The target was RP549, an uncharacterized protein from Rickettsia prowazekii, or possibly one domain of it. The site lay mostly on loops, flanked by helices and strands, and combined a hydrophobic patch with several positively charged side chains.

Target sequence: MKEKNILFFFSFLINYLDNLSKNFCFRDYISFELNLLAETGYKLDLTKCCVSHVTTDLTYVSPKSARALSYKVGKPYRDKLLILPKFLLAKDSEITLEEKKQALTLTNYFFNRYLFHNNRQVKAREEFIEYITNI

Starting binder, a 124-residue nanobody: EVQLVESGGGVVQPGGSLRLSCAASGFTSDAYGMYWYRQAAGIERELIASITFDGITGYADSVKGRFTISRDNSENTMYLQMNSLRAEDTGLYYCVKKELVIDDDDEVEEEEHWGQGTLVTVSS

Backbone model:
Amino acid sequence: MKEKNILFFFSFLINYLDNLSKNFCFRDYISFELNLLAETGYKLDLTKCCVSHVTTDLTYVSPKSARALSYKVGKPYRDKLLILPKFLLAKDSEITLEEKKQALTLTNYFFNRYLFHNNRQVKAREEFIEYITNI
Amino acid sequence: EVQLVESGGGVVQPGGSLRLSCAASGFTSDAYGMYWYRQAAGIERELIASITFDGITGYADSVKGRFTISRDNSENTMYLQMNSLRAEDTGLYYCVKKELVIDDDDEVEEEEHWGQGTLVTVSS
């Protein structure tokens, strides 16, 4: 049931964008994906470093706990951590291409680990991502 | 292995002072935080103070201005100086260390280590 809703959703989005408008907002899309993870029980906590409790210089996300880590805490382990894209910490910032890649890598990791149950679901999202990068 | 031993608890009158100590051993990296939690009867454990390895401190509103956390890295010891003690400060005080480790699946994991606690009683 949840599995069928995910497949239908991405297919619906492609048809919707193709038929109405190509005015795509990446920030809104990433917010949607993060909200979907939160609604299914996998909310990311990006408010503070989960080890030091500092609220500044948040740079990484722990793949295991979905919690933020500061630069100082995460740096020795950076090859095993996800990058926290800076635009998620500032509402009005411009979003660079690198930040878009970081954000999709971040949400892709948690979808594949927790939400997607089969390759069809993975491919449905991949098709949508490919579509939005070509418009 | 990480070991944490608290000391310095006792009975004190309102307005008095105590200094708690936490002797820590088995550090694995500089990427950690040290914390004081307290637990009063009938209340859940409360985070009251935190300090990073490089000295950045934080306090709960209930103790801000009265309590001071510090650390002596040469002796691997954390302290909590408690001044102007009140009856509501009565409780069991725990020393806690939070750090990053690599688990059996080669993934980063957050790990918590707790001491046994030291009892502070503020009474007239």

Numbering runs sequentially along each chain and follows no antibody scheme. All structures and binding outcomes here were computed predictions, not laboratory measurements.

In the starting model, the binder's third variable loop, CDR3, gathered hydrophobic side chains around target Tyr77 and paired acidic ones with target Lys64, Arg67, Lys80 and Arg113. CDR1 and CDR2 met the target's Val51 to Val54 loop, along with its Lys72 and Val73. Each trial made substitutions in the running best, initially this starting binder.

## Trial 1: Ile102Glu/Asp103Thr

Variant Ile102Glu/Asp103Thr behaved in the prediction as a compromised binder and was dropped. In CDR3, Ile102 had rested against target Tyr77 and Lys80, whereas glutamate offered only a salt bridge to Lys80. Thr103 gave up the aspartate's bridge to target Lys64, and contacts with target Arg113 and Leu81 also disappeared. One new charge pair apparently could not repay these losses.

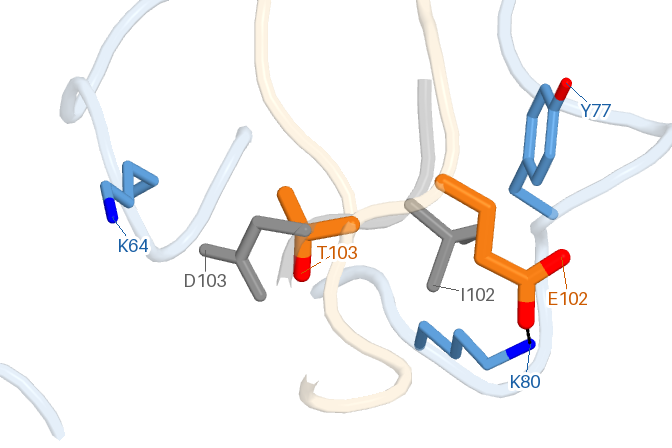
Ile102Glu/Asp103Thr, with old side chains in gray, new ones in orange, and target Lys64, Tyr77 and Lys80 in blue. Here and below, any dashes link polar atoms that lie close in one sampled model; some don't hold up in repeat predictions, and the text doesn't count them.

## Trial 2: Glu99Tyr/Glu110Asp

The predicted effect of Glu99Tyr/Glu110Asp was favorable for binding, and both CDR3 substitutions were carried forward. Residue 99 only grazed target Val51, before and after. The shorter acid at 110 still reached target Cys50, Ser65 and Arg67 but lost a hydrogen bond to Ser62. These contacts did not explain the gain.

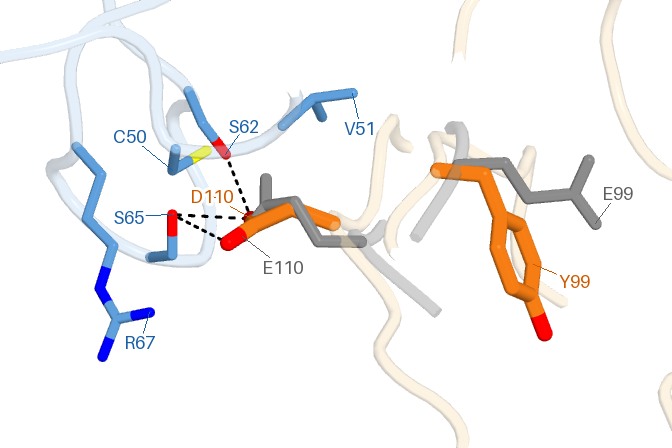
Glu99Tyr/Glu110Asp with target Cys50, Val51, Ser62, Ser65 and Arg67.

## Trial 3: Ala31Met/Leu100Val/Asp106Gln

Predicted binding after Ala31Met/Leu100Val/Asp106Gln deteriorated sharply, and the variant was discarded. Ala31 in CDR1 had touched target Val73. In CDR3, Leu100 had nestled among target Val51, Leu69, Val73 and Tyr77, while Asp106 had paired with target Lys80. The variant could not be placed reliably, so disturbed hydrophobic packing was only one possible cause.

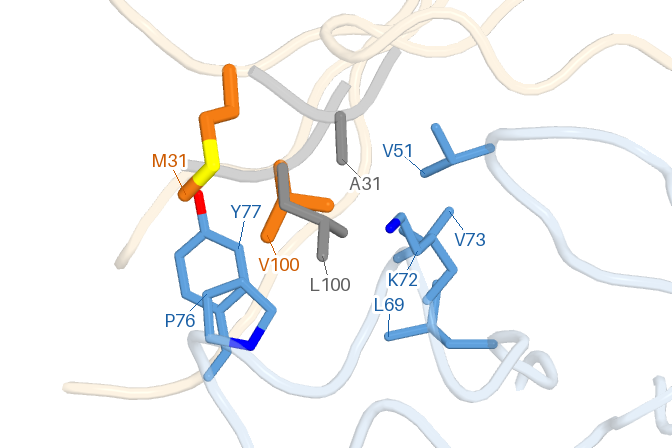
Ala31Met and Leu100Val with target Val51, Leu69, Val73 and Tyr77.

## Trial 4: Thr52Ser

Thr52Ser yielded a binder predicted to grip the target more firmly, and it became the running best. This CDR2 residue lay against the target's own Ser52 with or without its methyl group. The differences arose around target His53, which gained a backbone hydrogen bond from binder Tyr35 and packing from binder Leu47 and Ser50, while losing a hydrogen bond to binder Lys98. The smaller side chain may have let this target loop settle more snugly.

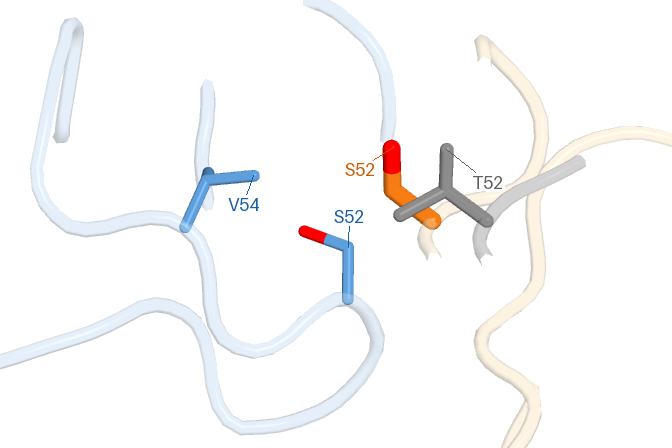
Binder substitution Thr52Ser with target Ser52 and Val54.

## Trial 5: Asp106Gly/Asp110Glu/Glu111Val

The computed effect of Asp106Gly/Asp110Glu/Glu111Val on binding was slightly favorable, and all three CDR3 substitutions were kept. Gly106 replaced a salt bridge to target Lys80 with a backbone hydrogen bond. Glu110 retained target Cys50 and Ser65, regained Ser62, and bridged to Arg67, which Asp110 no longer did in the preceding model. Residue 111 made no lasting contact in either form, and binder Ser52 lost its packing on target Ser52. Glutamate's longer reach may have helped, but its contribution was not isolated.

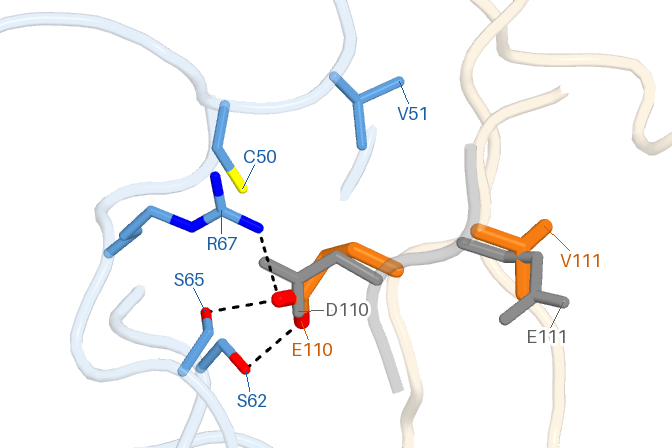
Asp110Glu and Glu111Val with target Cys50, Val51, Ser62, Ser65 and Arg67.

## Trial 6: Ala31Val/Gly106Asp

Judged against the running best, the Ala31Val/Gly106Asp variant's predicted hold was neither firmer nor looser, so it was not adopted. Val31 met target Val73 as alanine had, and Asp106 restored the salt bridge to target Lys80. Meanwhile, binder Lys98 approached the like-charged target Arg67, and binder Glu110 lost its bond to target Ser62. Small gains and costs may have cancelled.

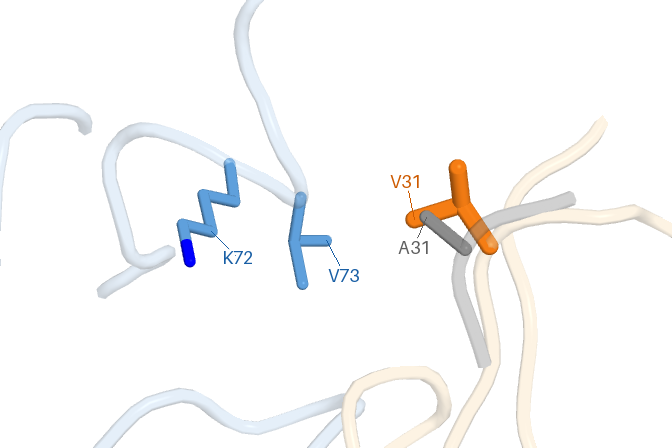
Ala31Val with target Lys72 and Val73.

## Trial 7: Tyr35Leu/Glu109Tyr/Glu110Thr

Variant Tyr35Leu/Glu109Tyr/Glu110Thr was modelled as a severely compromised binder and was rejected. Tyr35 in CDR1 had packed against target Val51 and His53 and hydrogen-bonded to their backbones, bonds that a leucine side chain cannot make. The two glutamates had paired with target Lys64 and Arg67. No dependable arrangement of the complex emerged, perhaps because three polar attachments were removed together.

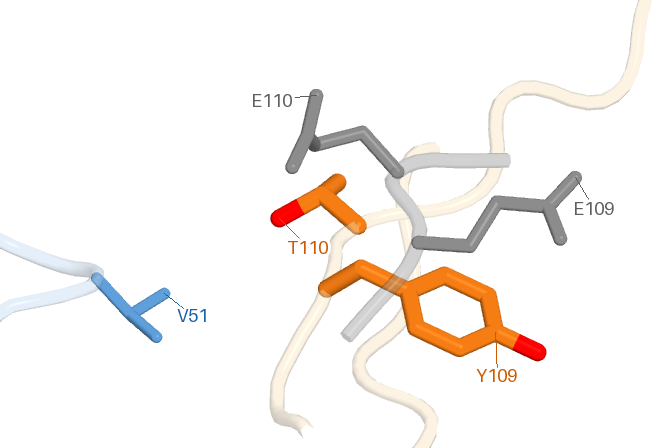
Glu109Tyr and Glu110Thr with target Val51, the old binder superimposed on the new pose.

## Trial 8: Gly33Val/Phe53Glu

The predicted effect of Gly33Val/Phe53Glu was unfavorable for binding, and the running best stood. In CDR1, Val33 pressed on target Val51 and Ser52, which glycine had only brushed. In CDR2, Glu53 exchanged aromatic packing on target Lys72 for a salt bridge. Target His53 returned to binder Lys98 and lost the contacts gained in trial 4. Valine may have displaced that loop, although losing the phenyl ring could also have mattered.

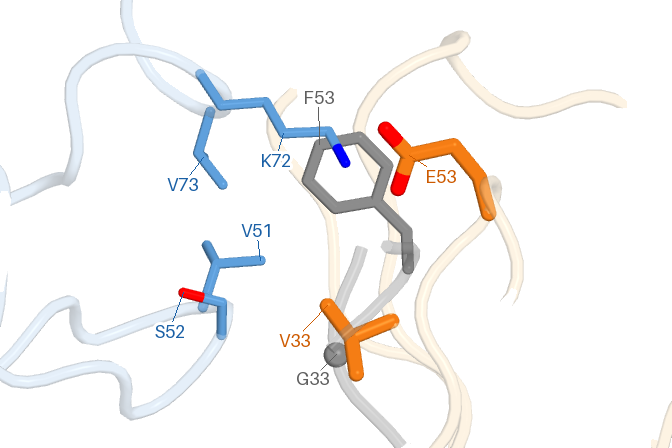
Gly33Val/Phe53Glu with target Val51, Ser52, Lys72 and Val73.

## Trial 9: Ser29Pro/Val101Ala

Predicted binding after Ser29Pro/Val101Ala remained comparable, and neither substitution was retained. Position 29 in CDR1 lost a glancing contact with target Tyr77, while position 101 in CDR3 acquired one. Both sat at the margin of the interface, which probably explained the tolerance.

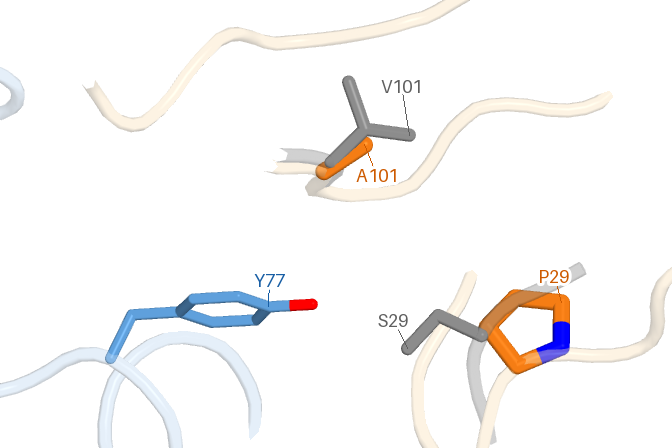
Ser29Pro/Val101Ala with target Tyr77.

## Trial 10: Val101Phe

Val101Phe yielded a binder expected to grip less firmly and was set aside. Neither side chain engaged the target steadily. Elsewhere, binder Asp103 lost its salt bridge to target Lys64, although binder Ser50 and Ser52 gained contacts. Since alanine had been tolerated here, the bulky ring may have acted indirectly by reshaping CDR3.

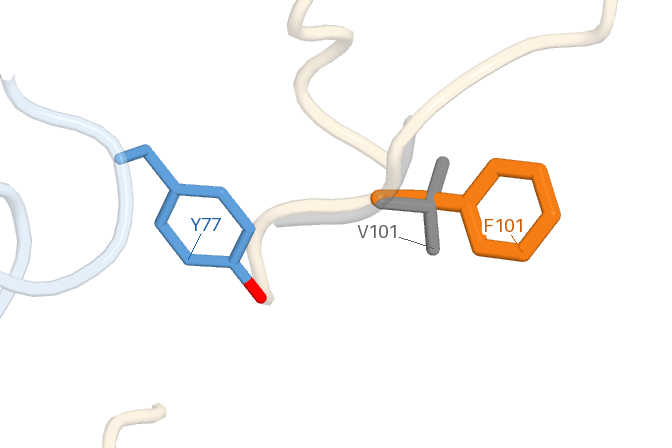
Val101Phe with target Tyr77.

## Trial 11: Gly33Leu/Ile102Tyr

The computed effect of Gly33Leu/Ile102Tyr on binding was strongly unfavorable, and the pair was dropped. Tyr102 lay against target Tyr77 and Lys80, as isoleucine had. Leu33 added packing on target Val51 and Ser52, but binder Tyr35 parted from target His53, and binder Ala31 from target Val73. The resemblance to trial 8 suggested crowding at position 33, though neither trial changed it alone.

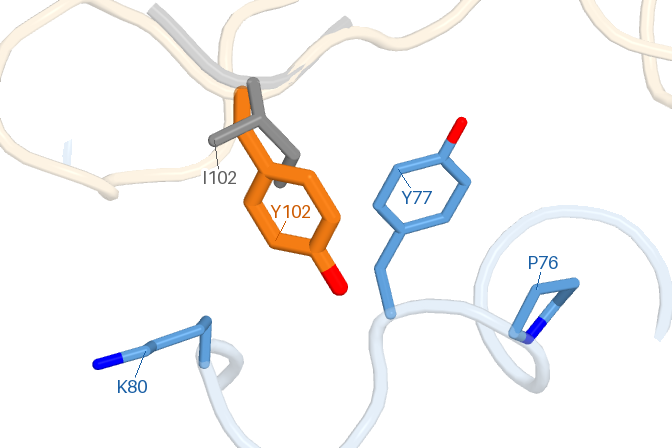
Ile102Tyr with target Pro76, Tyr77 and Lys80.

## Trial 12: Gly106Asp/Val111Tyr

The Gly106Asp/Val111Tyr variant's modelled hold was about as firm as that of the running best, which stayed in place. Asp106 traded glycine's backbone hydrogen bond to target Lys80 for packing and a salt bridge, while residue 111 still had no stable partner. A salt bridge can add little when its charges must give up favorable contact with water, as may have happened here.

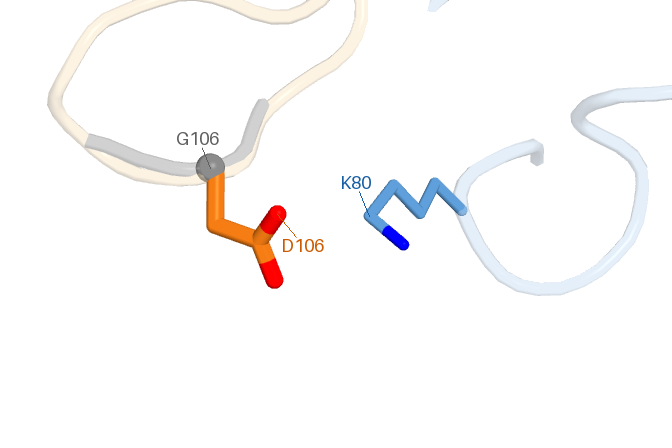
Gly106Asp with target Lys80.

## Trial 13: Tyr32Leu/Gly106Tyr/Glu107Asp

Variant Tyr32Leu/Gly106Tyr/Glu107Asp behaved in the prediction as a much poorer binder and was discarded. Residue 32 in CDR1 still only skimmed target Val51 and Ser52, and Tyr106 preserved the backbone bond to target Lys80. The shorter Asp107 lost the bridge to target Arg113. Among other shifts, binder Tyr35 lost both hydrogen bonds to the target backbone, and binder Ala31 moved from target Val73 to Lys72. Tyr32 might have supported the shape of CDR1, but the three effects could not be separated.

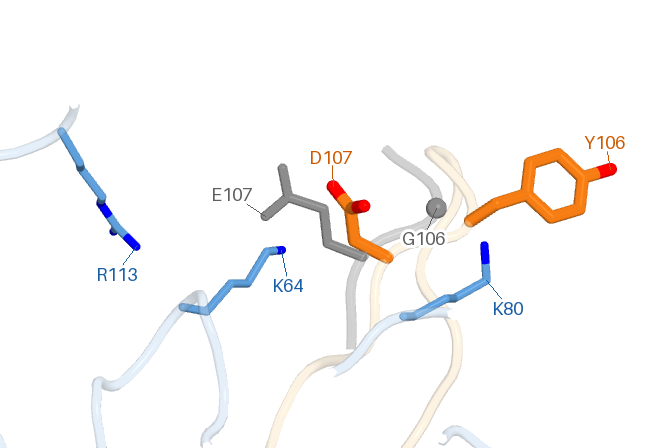
Gly106Tyr and Glu107Asp with target Lys64, Lys80 and Arg113.

## Trial 14: Gly106Glu/Glu107Tyr/Glu109Gln

The predicted effect of Gly106Glu/Glu107Tyr/Glu109Gln was neutral for binding, leaving the running best unchanged. Glu106 kept the backbone bond to target Lys80 and added a salt bridge. Tyr107 and Gln109 surrendered bridges to target Arg113 and Lys64, respectively, and both merely brushed Lys64. Those two bridges therefore seemed dispensable, at least with a new one present.

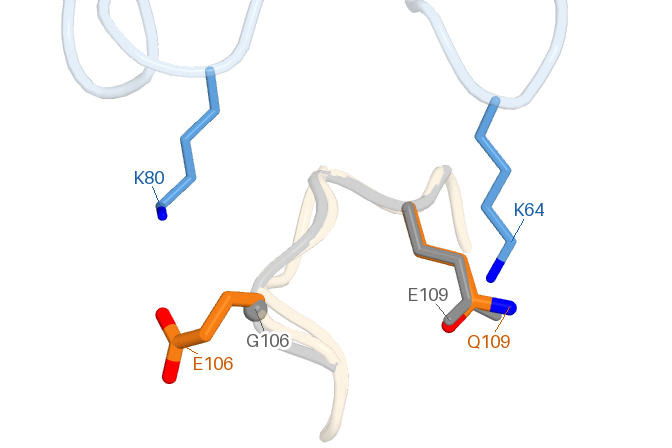
Gly106Glu and Glu109Gln with target Lys64 and Lys80.

## Trial 15: Ser50Thr/Gly106Asp/Val108Ile

Modelled binding after Ser50Thr/Gly106Asp/Val108Ile remained comparable, and the variant was not carried forward. Thr50 in CDR2 still met target His53, Ile108 in CDR3 still covered target Tyr77, Lys80 and Leu81, and Asp106 added a bridge to Lys80. Binder Tyr35 and Leu100 each lost a hydrogen bond, and Glu109 some packing. The site appeared to accommodate the slightly larger side chains without net benefit.

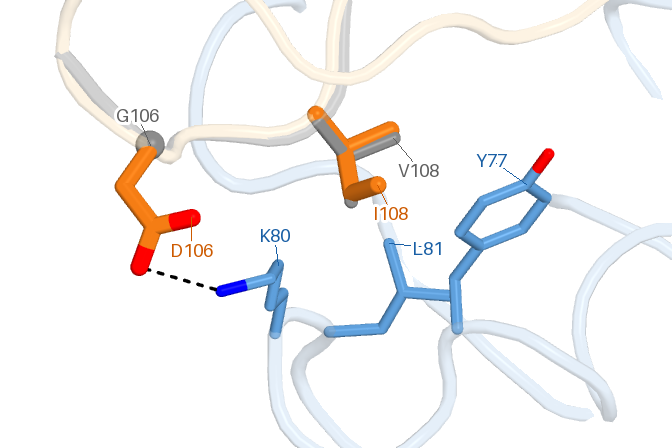
Gly106Asp and Val108Ile with target Tyr77, Lys80 and Leu81.

## Trial 16: Leu100Val

Leu100Val yielded a binder predicted to grip less firmly than the running best and was rejected. Leucine had reached target Val51, Leu69, Val73 and Tyr77, whereas valine touched only Tyr77 and lost the backbone hydrogen bond to it. Binder Tyr35 also lost its bond to target His53, and binder Glu110 its bridge to target Arg67. Valine was probably too short to fill the patch, which may also have contributed in trial 3.

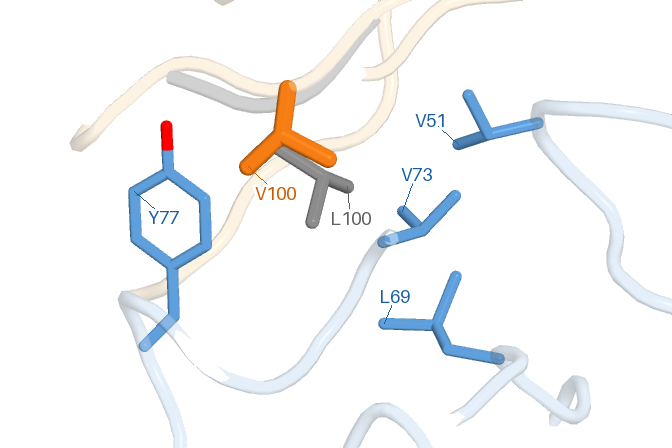
Leu100Val with target Val51, Leu69, Val73 and Tyr77.

## The overall best and its lessons

The overall best was the design from trial 5, with a confidently modelled interface and far better predicted binding than the start. It carried Thr52Ser/Glu99Tyr/Asp106Gly/Glu111Val, position 110 having returned to glutamate.

Final sequence: EVQLVESGGGVVQPGGSLRLSCAASGFTSDAYGMYWYRQAAGIERELIASISFDGITGYADSVKGRFTISRDNSENTMYLQMNSLRAEDTGLYYCVKKYLVIDDDGEVEEVEHWGQGTLVTVSS

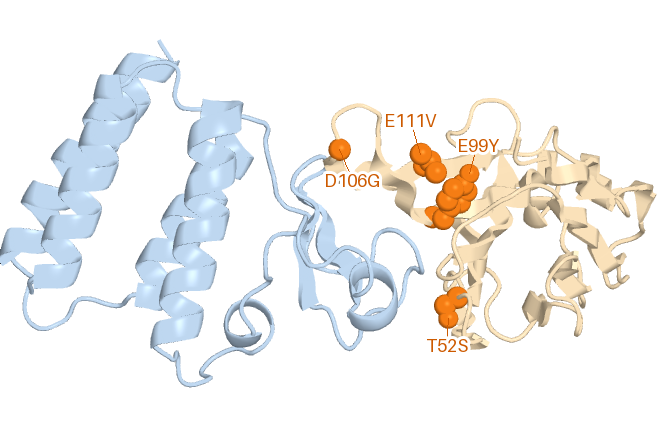
The whole final complex, with the target in pale blue, the binder in pale orange, and side chains that differ from the start as orange spheres.

The predictions favored a binder with a hydrophobic center in CDR3: leucine at 100 to span the target's Val51, Leu69, Val73 and Tyr77, supported by isoleucine at 102 and valine or isoleucine at 108. Around it, the better designs kept Asp103 facing target Lys64 and an acid at 110 facing target Arg67. Charges at binder positions 106, 107 and 109 appeared more negotiable, and 111 accepted varied side chains.

Against the target's Val51 to Val54 loop, the predictions favored binder Tyr35 for backbone hydrogen bonds, with small residues nearby: glycine at 33 and serine at 52, the latter being the only gain traced to a single substitution. They argued directly against shortening Leu100 to valine or placing phenylalanine at 101. Less certainly, because the substitutions came in groups, they argued against enlarging Gly33, replacing Tyr32 or Tyr35, and trading the packing of Phe53 or Ile102 for a salt bridge.